# Editing a minibinder against the GTPase Obg

The target was the Obg domain of the GTPase Obg from Mycoplasmopsis pulmonis.

Target sequence: MKFIDEITLNVKAGKGGNGMIAFRREAHVDRGGPSGGDGGNGGNIYFVGDLGKNTLLHLYLQKSIVGNNGVNGGRKNLYGAAGEDKFIKVPVGTVVYEGQKVIADIVEEKPYLIAKGGRGGRGNTKFKTAKNKAPRISENGLPGESKKLTLVLKVL

Starting minibinder: MKVTYKEFLKDFAKKHKFVYDEKENVYRPIGGYRNLEIHEPKEKYLTEEEKEEMDKEMKEALKDVYKELFGEDIQ

A model of the two together, with the target as the first chain:
Amino acid sequence: MKFIDEITLNVKAGKGGNGMIAFRREAHVDRGGPSGGDGGNGGNIYFVGDLGKNTLLHLYLQKSIVGNNGVNGGRKNLYGAAGEDKFIKVPVGTVVYEGQKVIADIVEEKPYLIAKGGRGGRGNTKFKTAKNKAPRISENGLPGESKKLTLVLKVL
Amino acid sequence: MKVTYKEFLKDFAKKHKFVYDEKENVYRPIGGYRNLEIHEPKEKYLTEEEKEEMDKEMKEALKDVYKELFGEDIQ
């Protein structure tokens, strides 16, 4: 009965976490050396082929899929955790378009990378120099990839 | 003329494509998500020698992130 299923979908992979500005507290100093950790990378979005699915209905009403963000860096050089990747099941036979470009042809039950998470930002520890041993500089995390997709399920 | 550290940082950021975000109290790059946080003001003014040395140190600290943001070396 279903010859072609076609949907549009917005995906945005997770944002990287921000780097932290932190300092060690030591007696008799204004500020100790830097101890801010890096933010974690944002999570990727994958589509995974599923032979048990023959329709895109489970994605039909979803307007967007948003990845998991990375965690901001913390004090004491604590690195932020990476955002978990998201794995979205789609039928085997699905072709993924961005505009007219094919970005994935789902022919197997394996993960296909659809959107890459953003890089985590550097904490102030990464900006230390010989003469600026307590920098008040940090880097925000980068946004994840954002794509507007057309998914077409090919029925033989 | 003498400048405070806060005045130095404001001028430095302006010269190097950073703008002050009053809501977050940080400097951030024009067109990006990088930031500088405001360093606490010092009581003393900077001499020209101190200003020049601080300029070099800030450029070295920002070297990699500036290249990533703007595709060019800071200077």
């Amino acid at each position: 009965m279903k010859f072609i299923d076609e949907i549009t979908l917005n995906v945005k992979a997770g944002k990287g976490g921000n780097g932290m500005i932190a300092f060690r507290r030591e007696a008799h100093v204004d500020r100790g050396g830097p101890s801010g950790g890096d933010g974690g990378n944002g999570g990727n979005i994958y589509f995974v082929g599923d032979l048990g699915k023959n329709t895109l209905l489970h994605l039909y009403l979803q307007k967007s899929i948003v990845g998991n963000n990375g965690v901001n860096g913390g004090r004491k050089n604590l690195y932020g955790a990476a955002g978990e990747d998201k794995f979205i099941k789609v039928p085997v036979g699905t072709v993924v378009y961005e505009g007219q470009k094919v970005i994935a042809d789902i022919v197997e039950e394996k993960p296909y990378l659809i959107a890459k998470g953003g890089r985590g930002g550097r904490g102030n520890t990464k900006f230390k120099t010989a003469k600026n041993k307590a920098p008040r500089i940090s880097e925000n995390g980068l946004p994840g990839e954002s794509k507007k997709l057309t998914l077409v399920l090919k029925v033989l | 003329m003498k400048v405070t550290y806060k005045e130095f940082l404001k001028d430095f950021a302006k010269k190097h494509k950073f703008v002050y975000d009053e809501k977050e109290n940080v400097y951030r790059p024009i067109g990006g998500y990088r930031n500088l946080e405001i360093h606490e003001p010092k009581e003393k003014y900077l001499t020209e020698e101190e200003k020049e040395e601080m300029d070099k140190e800030m450029k070295e600290a920002l070297k990699d992130v500036y290249k990533e943001l703007f595709g060019e070396d800071i200077q």

All structures and binding changes described here are computational predictions, not experimental observations.

## The binder's fourth strand and second helix

The first variant made the binder edits N35L and L36R. Loop residue N35 had grazed target S138, E139 and N140, while L36, on the fourth strand, brushed target I137. The variant ranked lower than the start. No reliable binding pose emerged, possibly because arginine suited that hydrophobic neighbour poorly.

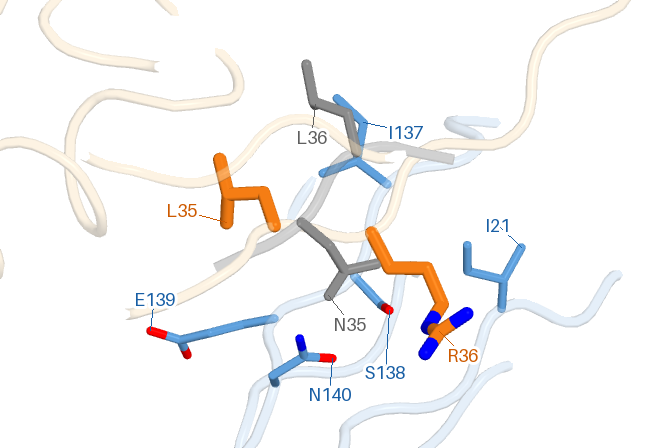
L36R and N35L near target I137 to N140, with old side chains gray, new ones orange and target residues blue. Dashes in these pictures mark polar contacts in a single prediction; the text goes by what most predictions agree on, which may be fewer bonds.

Next came Y33F, E57K, E60L and L62Y, at positions resting against target P143, K131, T129 and I137, respectively. The modelled interaction got weaker. The pose was uncertain, though a lysine facing target K131 may have added repulsion.

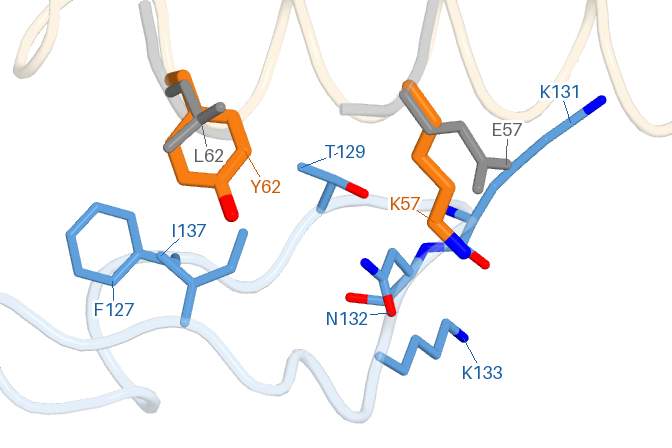
L62Y and E57K on the earlier pose, near target K131 and I137.

N35E, E37A, M54V and F70Y followed. N35 had lightly touched target S138 to N140, and E37 target I21 and R136; the others had no lasting contact. The ranking hardly moved, so the start remained the current lead. E35 hydrogen-bonded to target N140 and A37 paired its backbone with target S138, apparently without net benefit.

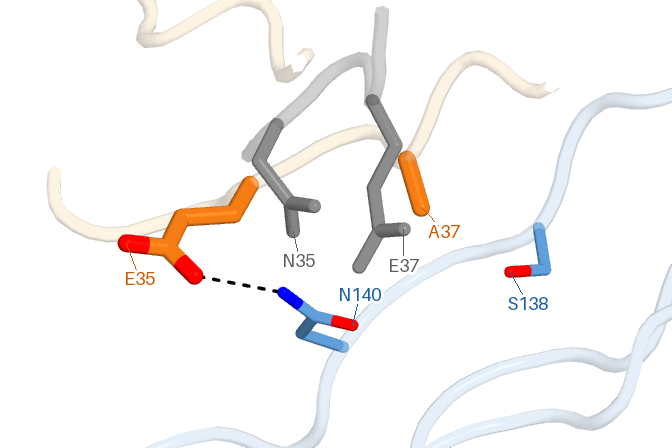
E37A and N35E by target S138 and N140, with the old binder overlaid on the new pose.

R34E and E37D reversed a positive charge near target R119 and R122 and shortened the glutamate beside target I21 and R136. This variant ranked lower. Relieving repulsion might have been expected to help, and there was no dependable pose to explain the result.

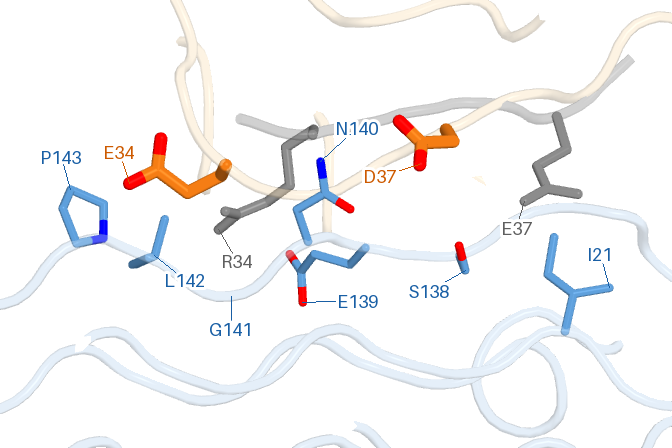
E37D and R34E on the earlier pose, near target I21, S138 and E139.

Y33F removed a hydroxyl from the ring lying on target P143, while E37M replaced the acid skimming target I21 and R136. The modelled interaction stayed about the same, and neither edit was kept. F33 lay against target L142 and M37 formed a backbone hydrogen bond with target S138, again suggesting that this pairing was not enough.

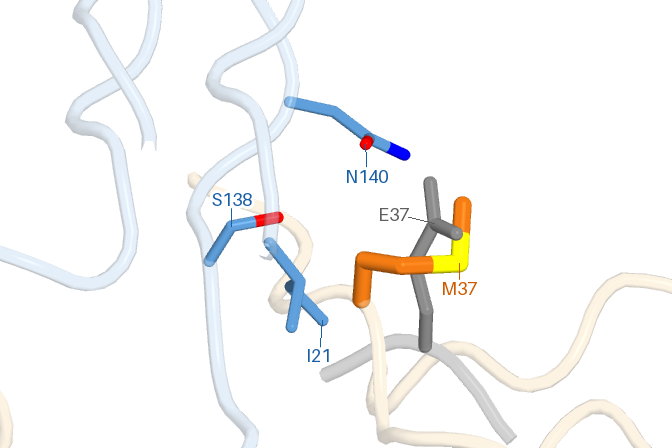
E37M by target I21, S138 and N140, with the old binder overlaid on the new pose.

I38Y and E68R altered a light contact with target R136 and a helix glutamate salt-bridged to target R119 and R122. The pair ranked lower. The binder could not be placed reliably, plausibly because R68 turned attraction to those arginines into repulsion.

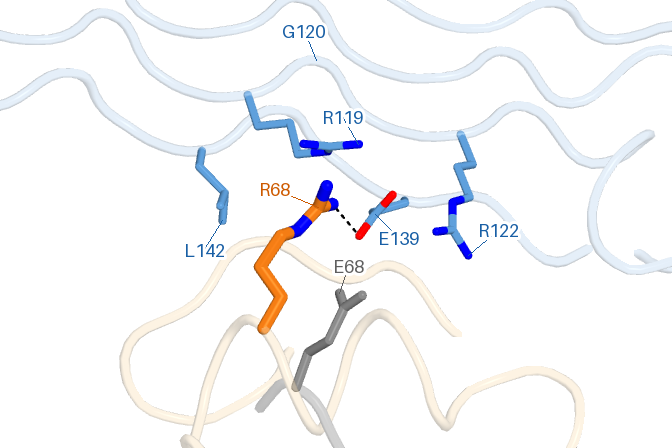
E68R near target R119, R122 and E139.

Another variant combined N35K, I38E, H39E and E57Y. N35 had skirted target S138 to N140, I38 and H39 had met target R136, and E57 had leaned on target K131. A weaker modelled interaction resulted. With no trustworthy pose, the cause was unclear, but adding acids near target R136 did not rescue the combination.

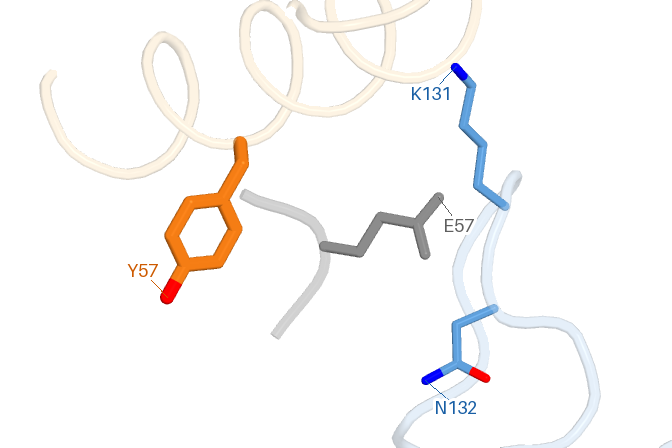
E57Y on the earlier pose, beside target K131 and N132.

I38L, E53Q, L62V and E68Y came together. I38 had brushed target R136 and L62 had covered target I137, while E53 formed a salt bridge to target K131, as E68 did to target R119 and R122. The variant ranked below the current lead. Its placement was unresolved; neutralizing the acids may have cost useful attraction.

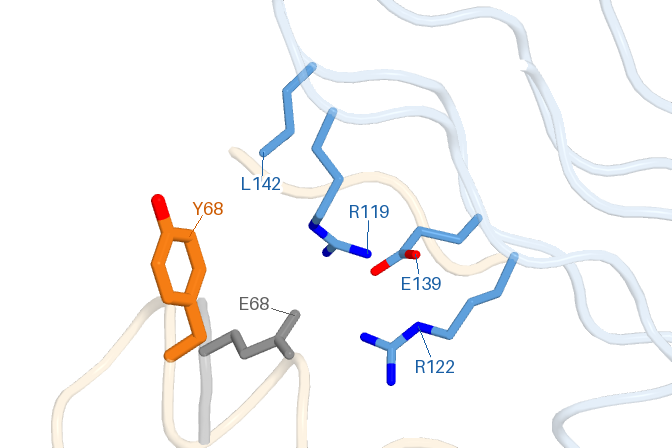
E68Y on the earlier pose, near target R119 and R122.

## Around the target strand from I137 to E139

E37T and H39Q replaced the glutamate grazing target I21 and R136 and the histidine resting on target R136. The modelled interaction got much stronger, and this variant became the current lead.

Both new residues nestled against target I21. T37 paired its backbone with target S138 and hydrogen-bonded to target N140, while Q39 held target R136 through backbone pairing, further hydrogen bonding and packing. Binder Y33 and N35 also settled against target L142 and N140, respectively. Neutral polar side chains probably helped the backbones align while adding bonds of their own, though neither edit was tested alone.

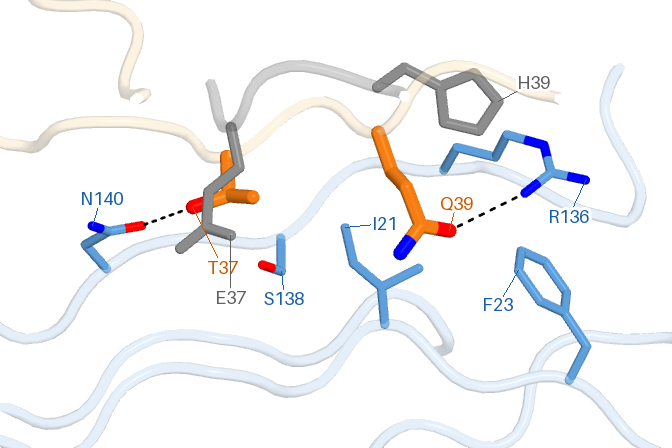
E37T and H39Q by target I21, R136, S138 and N140, with the old binder overlaid on the new pose.

On that background came N35L, L36S, T37N and E40W. N35 had bonded to target N140, L36 lay on target E139, T37 engaged target I21, S138 and N140, and E40 just reached target R136. The variant ranked far lower. No convincing pose remained, perhaps because changing consecutive residues disturbed the backbone pairing.

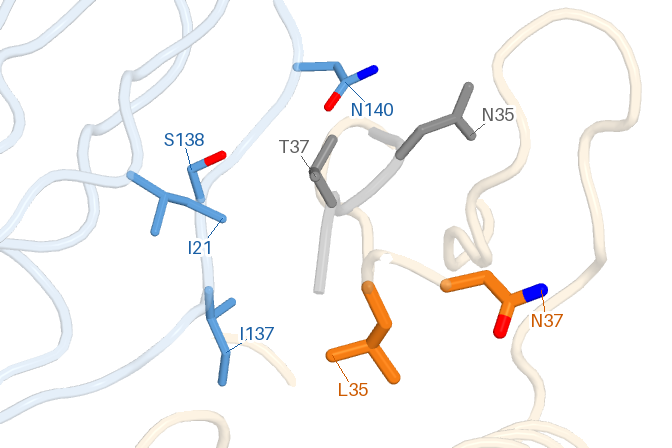
T37N and N35L on the earlier pose, near target I21, S138 and N140.

Y33W, E57M, E60F and E68Y enlarged the ring on target L142 and removed helix acids. E57 had brushed target K131 and N132, E60 had rested on target T129, and E68 was salt-bridged to target R122. The modelled interaction got far weaker. The pose was doubtful, and these largely polar partners may have been a poor match for greasier side chains.

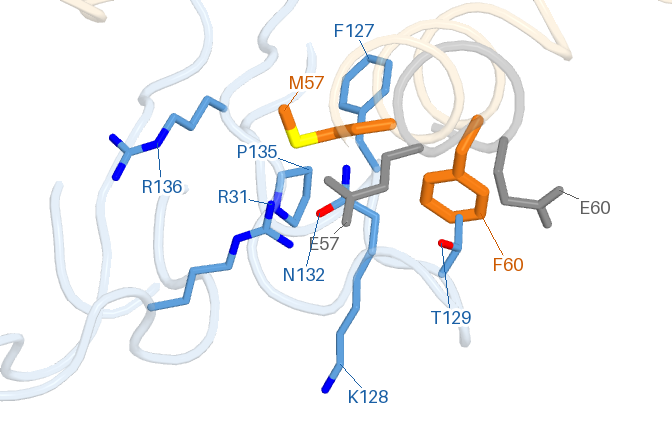
E57M and E60F on the earlier pose, near target F127, T129 and N132.

L36V shortened the leucine on target E139, and T37V swapped a hydroxyl for a methyl beside target I21, S138 and N140. This pair ranked far below the current lead. V37 kept the backbone bond to target S138 but lost the hydrogen bond to target N140 and the packing on target I21. V36 made only glancing contacts, and binder residues 33 to 35 lost packing too. Since valine and threonine are similar in shape, the hydroxyl likely mattered, although L36V could share the blame.

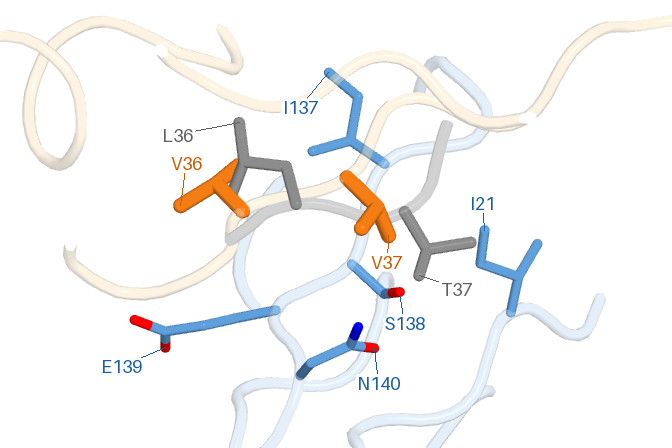
T37V and L36V beside target I21 and I137 to N140.

## The helix face and the interface edges

T4S, G31K, L46I and A61S were tried together. Only A61, on the second helix, had been in touch with the target, lightly meeting its F127, T129, N132 and I137. The variant ranked far higher and became the current lead, carrying all four edits forward.

S61 hydrogen-bonded to target N132 and the backbone of target F127. Binder E60 gained packing and a hydrogen bond to the backbone of target K131, while I38 eased off target I137. The other edited residues still made no steady contact, so a small hydroxyl finding polar partners was the likeliest explanation, though it was not isolated.

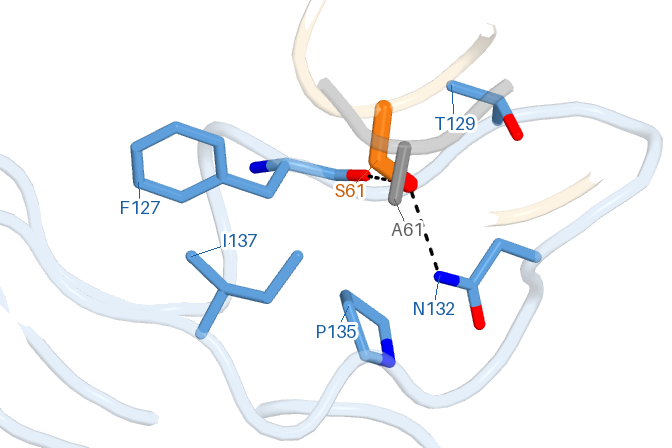
A61S among target F127, T129, N132 and I137.

K14E and E43I changed first-helix and loop residues with no persistent target contact. The modelled interaction became much weaker. I43 only grazed target R136, while binder Y33 and M58 lost their packing on target L142 and I137. The effect may have been indirect; contacts at the edited sites did not explain it.

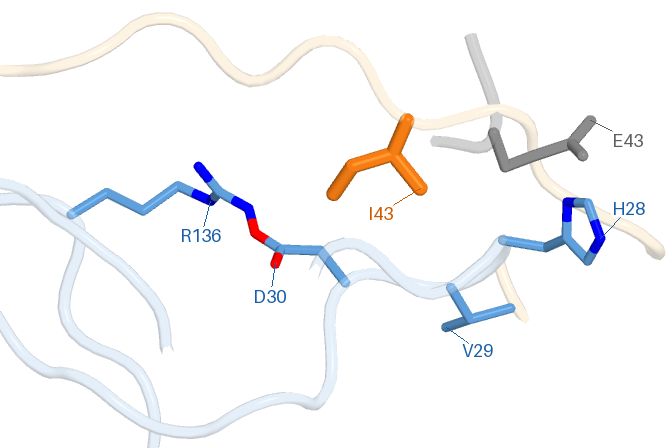
E43I near target H28, V29, D30 and R136, with the old binder overlaid on the new pose.

E7D, E40L, E53K and S61A followed. In the current lead, E7 and E53 had no steady target partner, E40 skimmed target R136, and S61 bonded to target F127 and N132. The result ranked much lower. A61 and I38 packed against target I137, but the serine's hydrogen bonds vanished, along with E60's bond to target K131 and L62's packing on target F127. This supported a role for serine without excluding effects from the other edits.

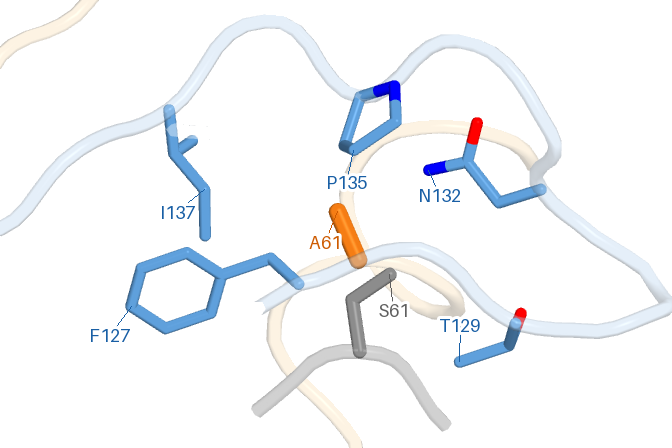
S61A among target F127, N132 and I137.

K23E and D55T altered a loop and a second-helix position, neither in regular contact with the target. The modelled interaction got weaker. The new residues did not engage it either; binder I38 gained packing on target I137 and P41 lost it on target R136, leaving no clear cause.

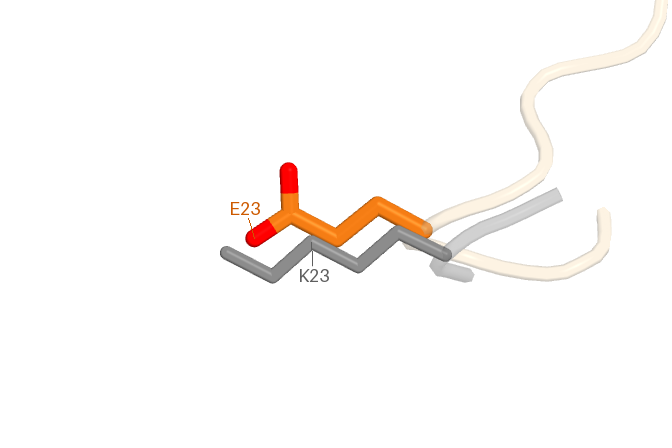
K23E, with no target residue close enough to draw.

I38R, Q39R, E40P and L62A spanned strand, loop and helix. I38 had brushed target R136 and I137, Q39 held target I21 and R136, E40 grazed target R136, and L62 pressed on target F127 and I137. The variant ranked far lower.

The binder shifted, with R38 close to the like charge of target R136 and A62 out of contact. R39 kept the backbone pairing, but E60 and S61 lost their bonds to the target backbone and Y33 left target L142. Repulsion and lost hydrophobic bulk probably both contributed.

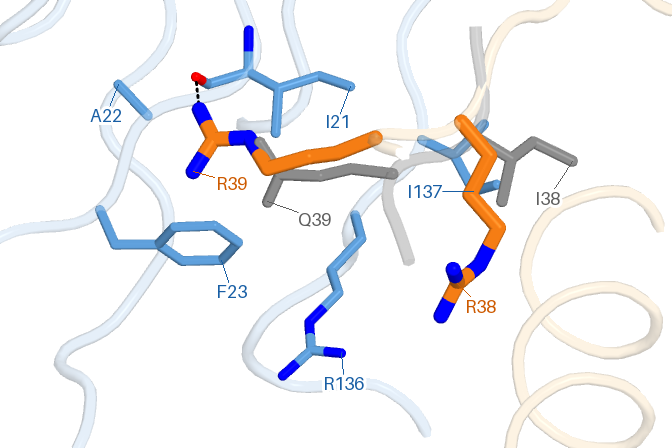
Q39R and I38R near target I21, R136 and I137.

## What this target wants from a binder

The best design carried T4S, G31K, E37T, H39Q, L46I and A61S. It ranked far above the start, with a confidently predicted interface.

Final sequence: MKVSYKEFLKDFAKKHKFVYDEKENVYRPIKGYRNLTIQEPKEKYITEEEKEEMDKEMKESLKDVYKELFGEDIQ

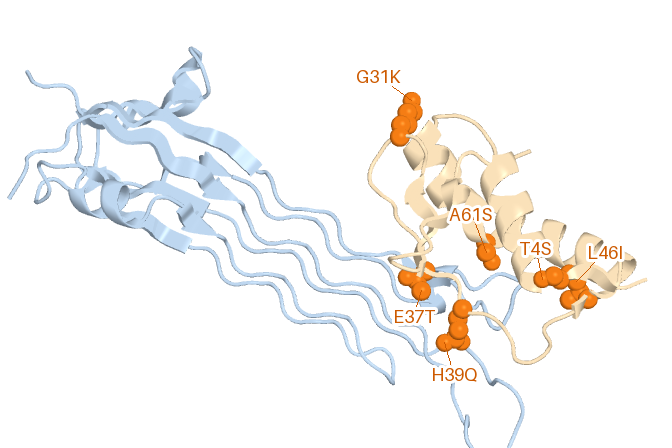
The final complex, with the target pale blue, the binder pale orange and side chains that differ from the start as orange spheres.

The predictions favored backbone pairing of binder positions 35, 37 and 39 with target N140, S138 and R136, reinforced by neutral, hydrogen-bonding side chains: threonine at 37 and glutamine at 39. Alongside them, binder Y33 and L36 covered target L142 and E139.

On the helix, they favored a small polar serine at 61, with hydrophobic M58, L62 and V65 against target F127 and I137. Glutamate at 60 met target T129 and K131, and glutamate at 68 paired with target R122.

Because edits always came in groups, the warnings are tentative. The predictions argued against losing the hydroxyl at 37 or 61, shrinking the leucine at 36 or 62, replacing the acids at 57, 60 or 68, and putting positive charge at 38 beside target R136.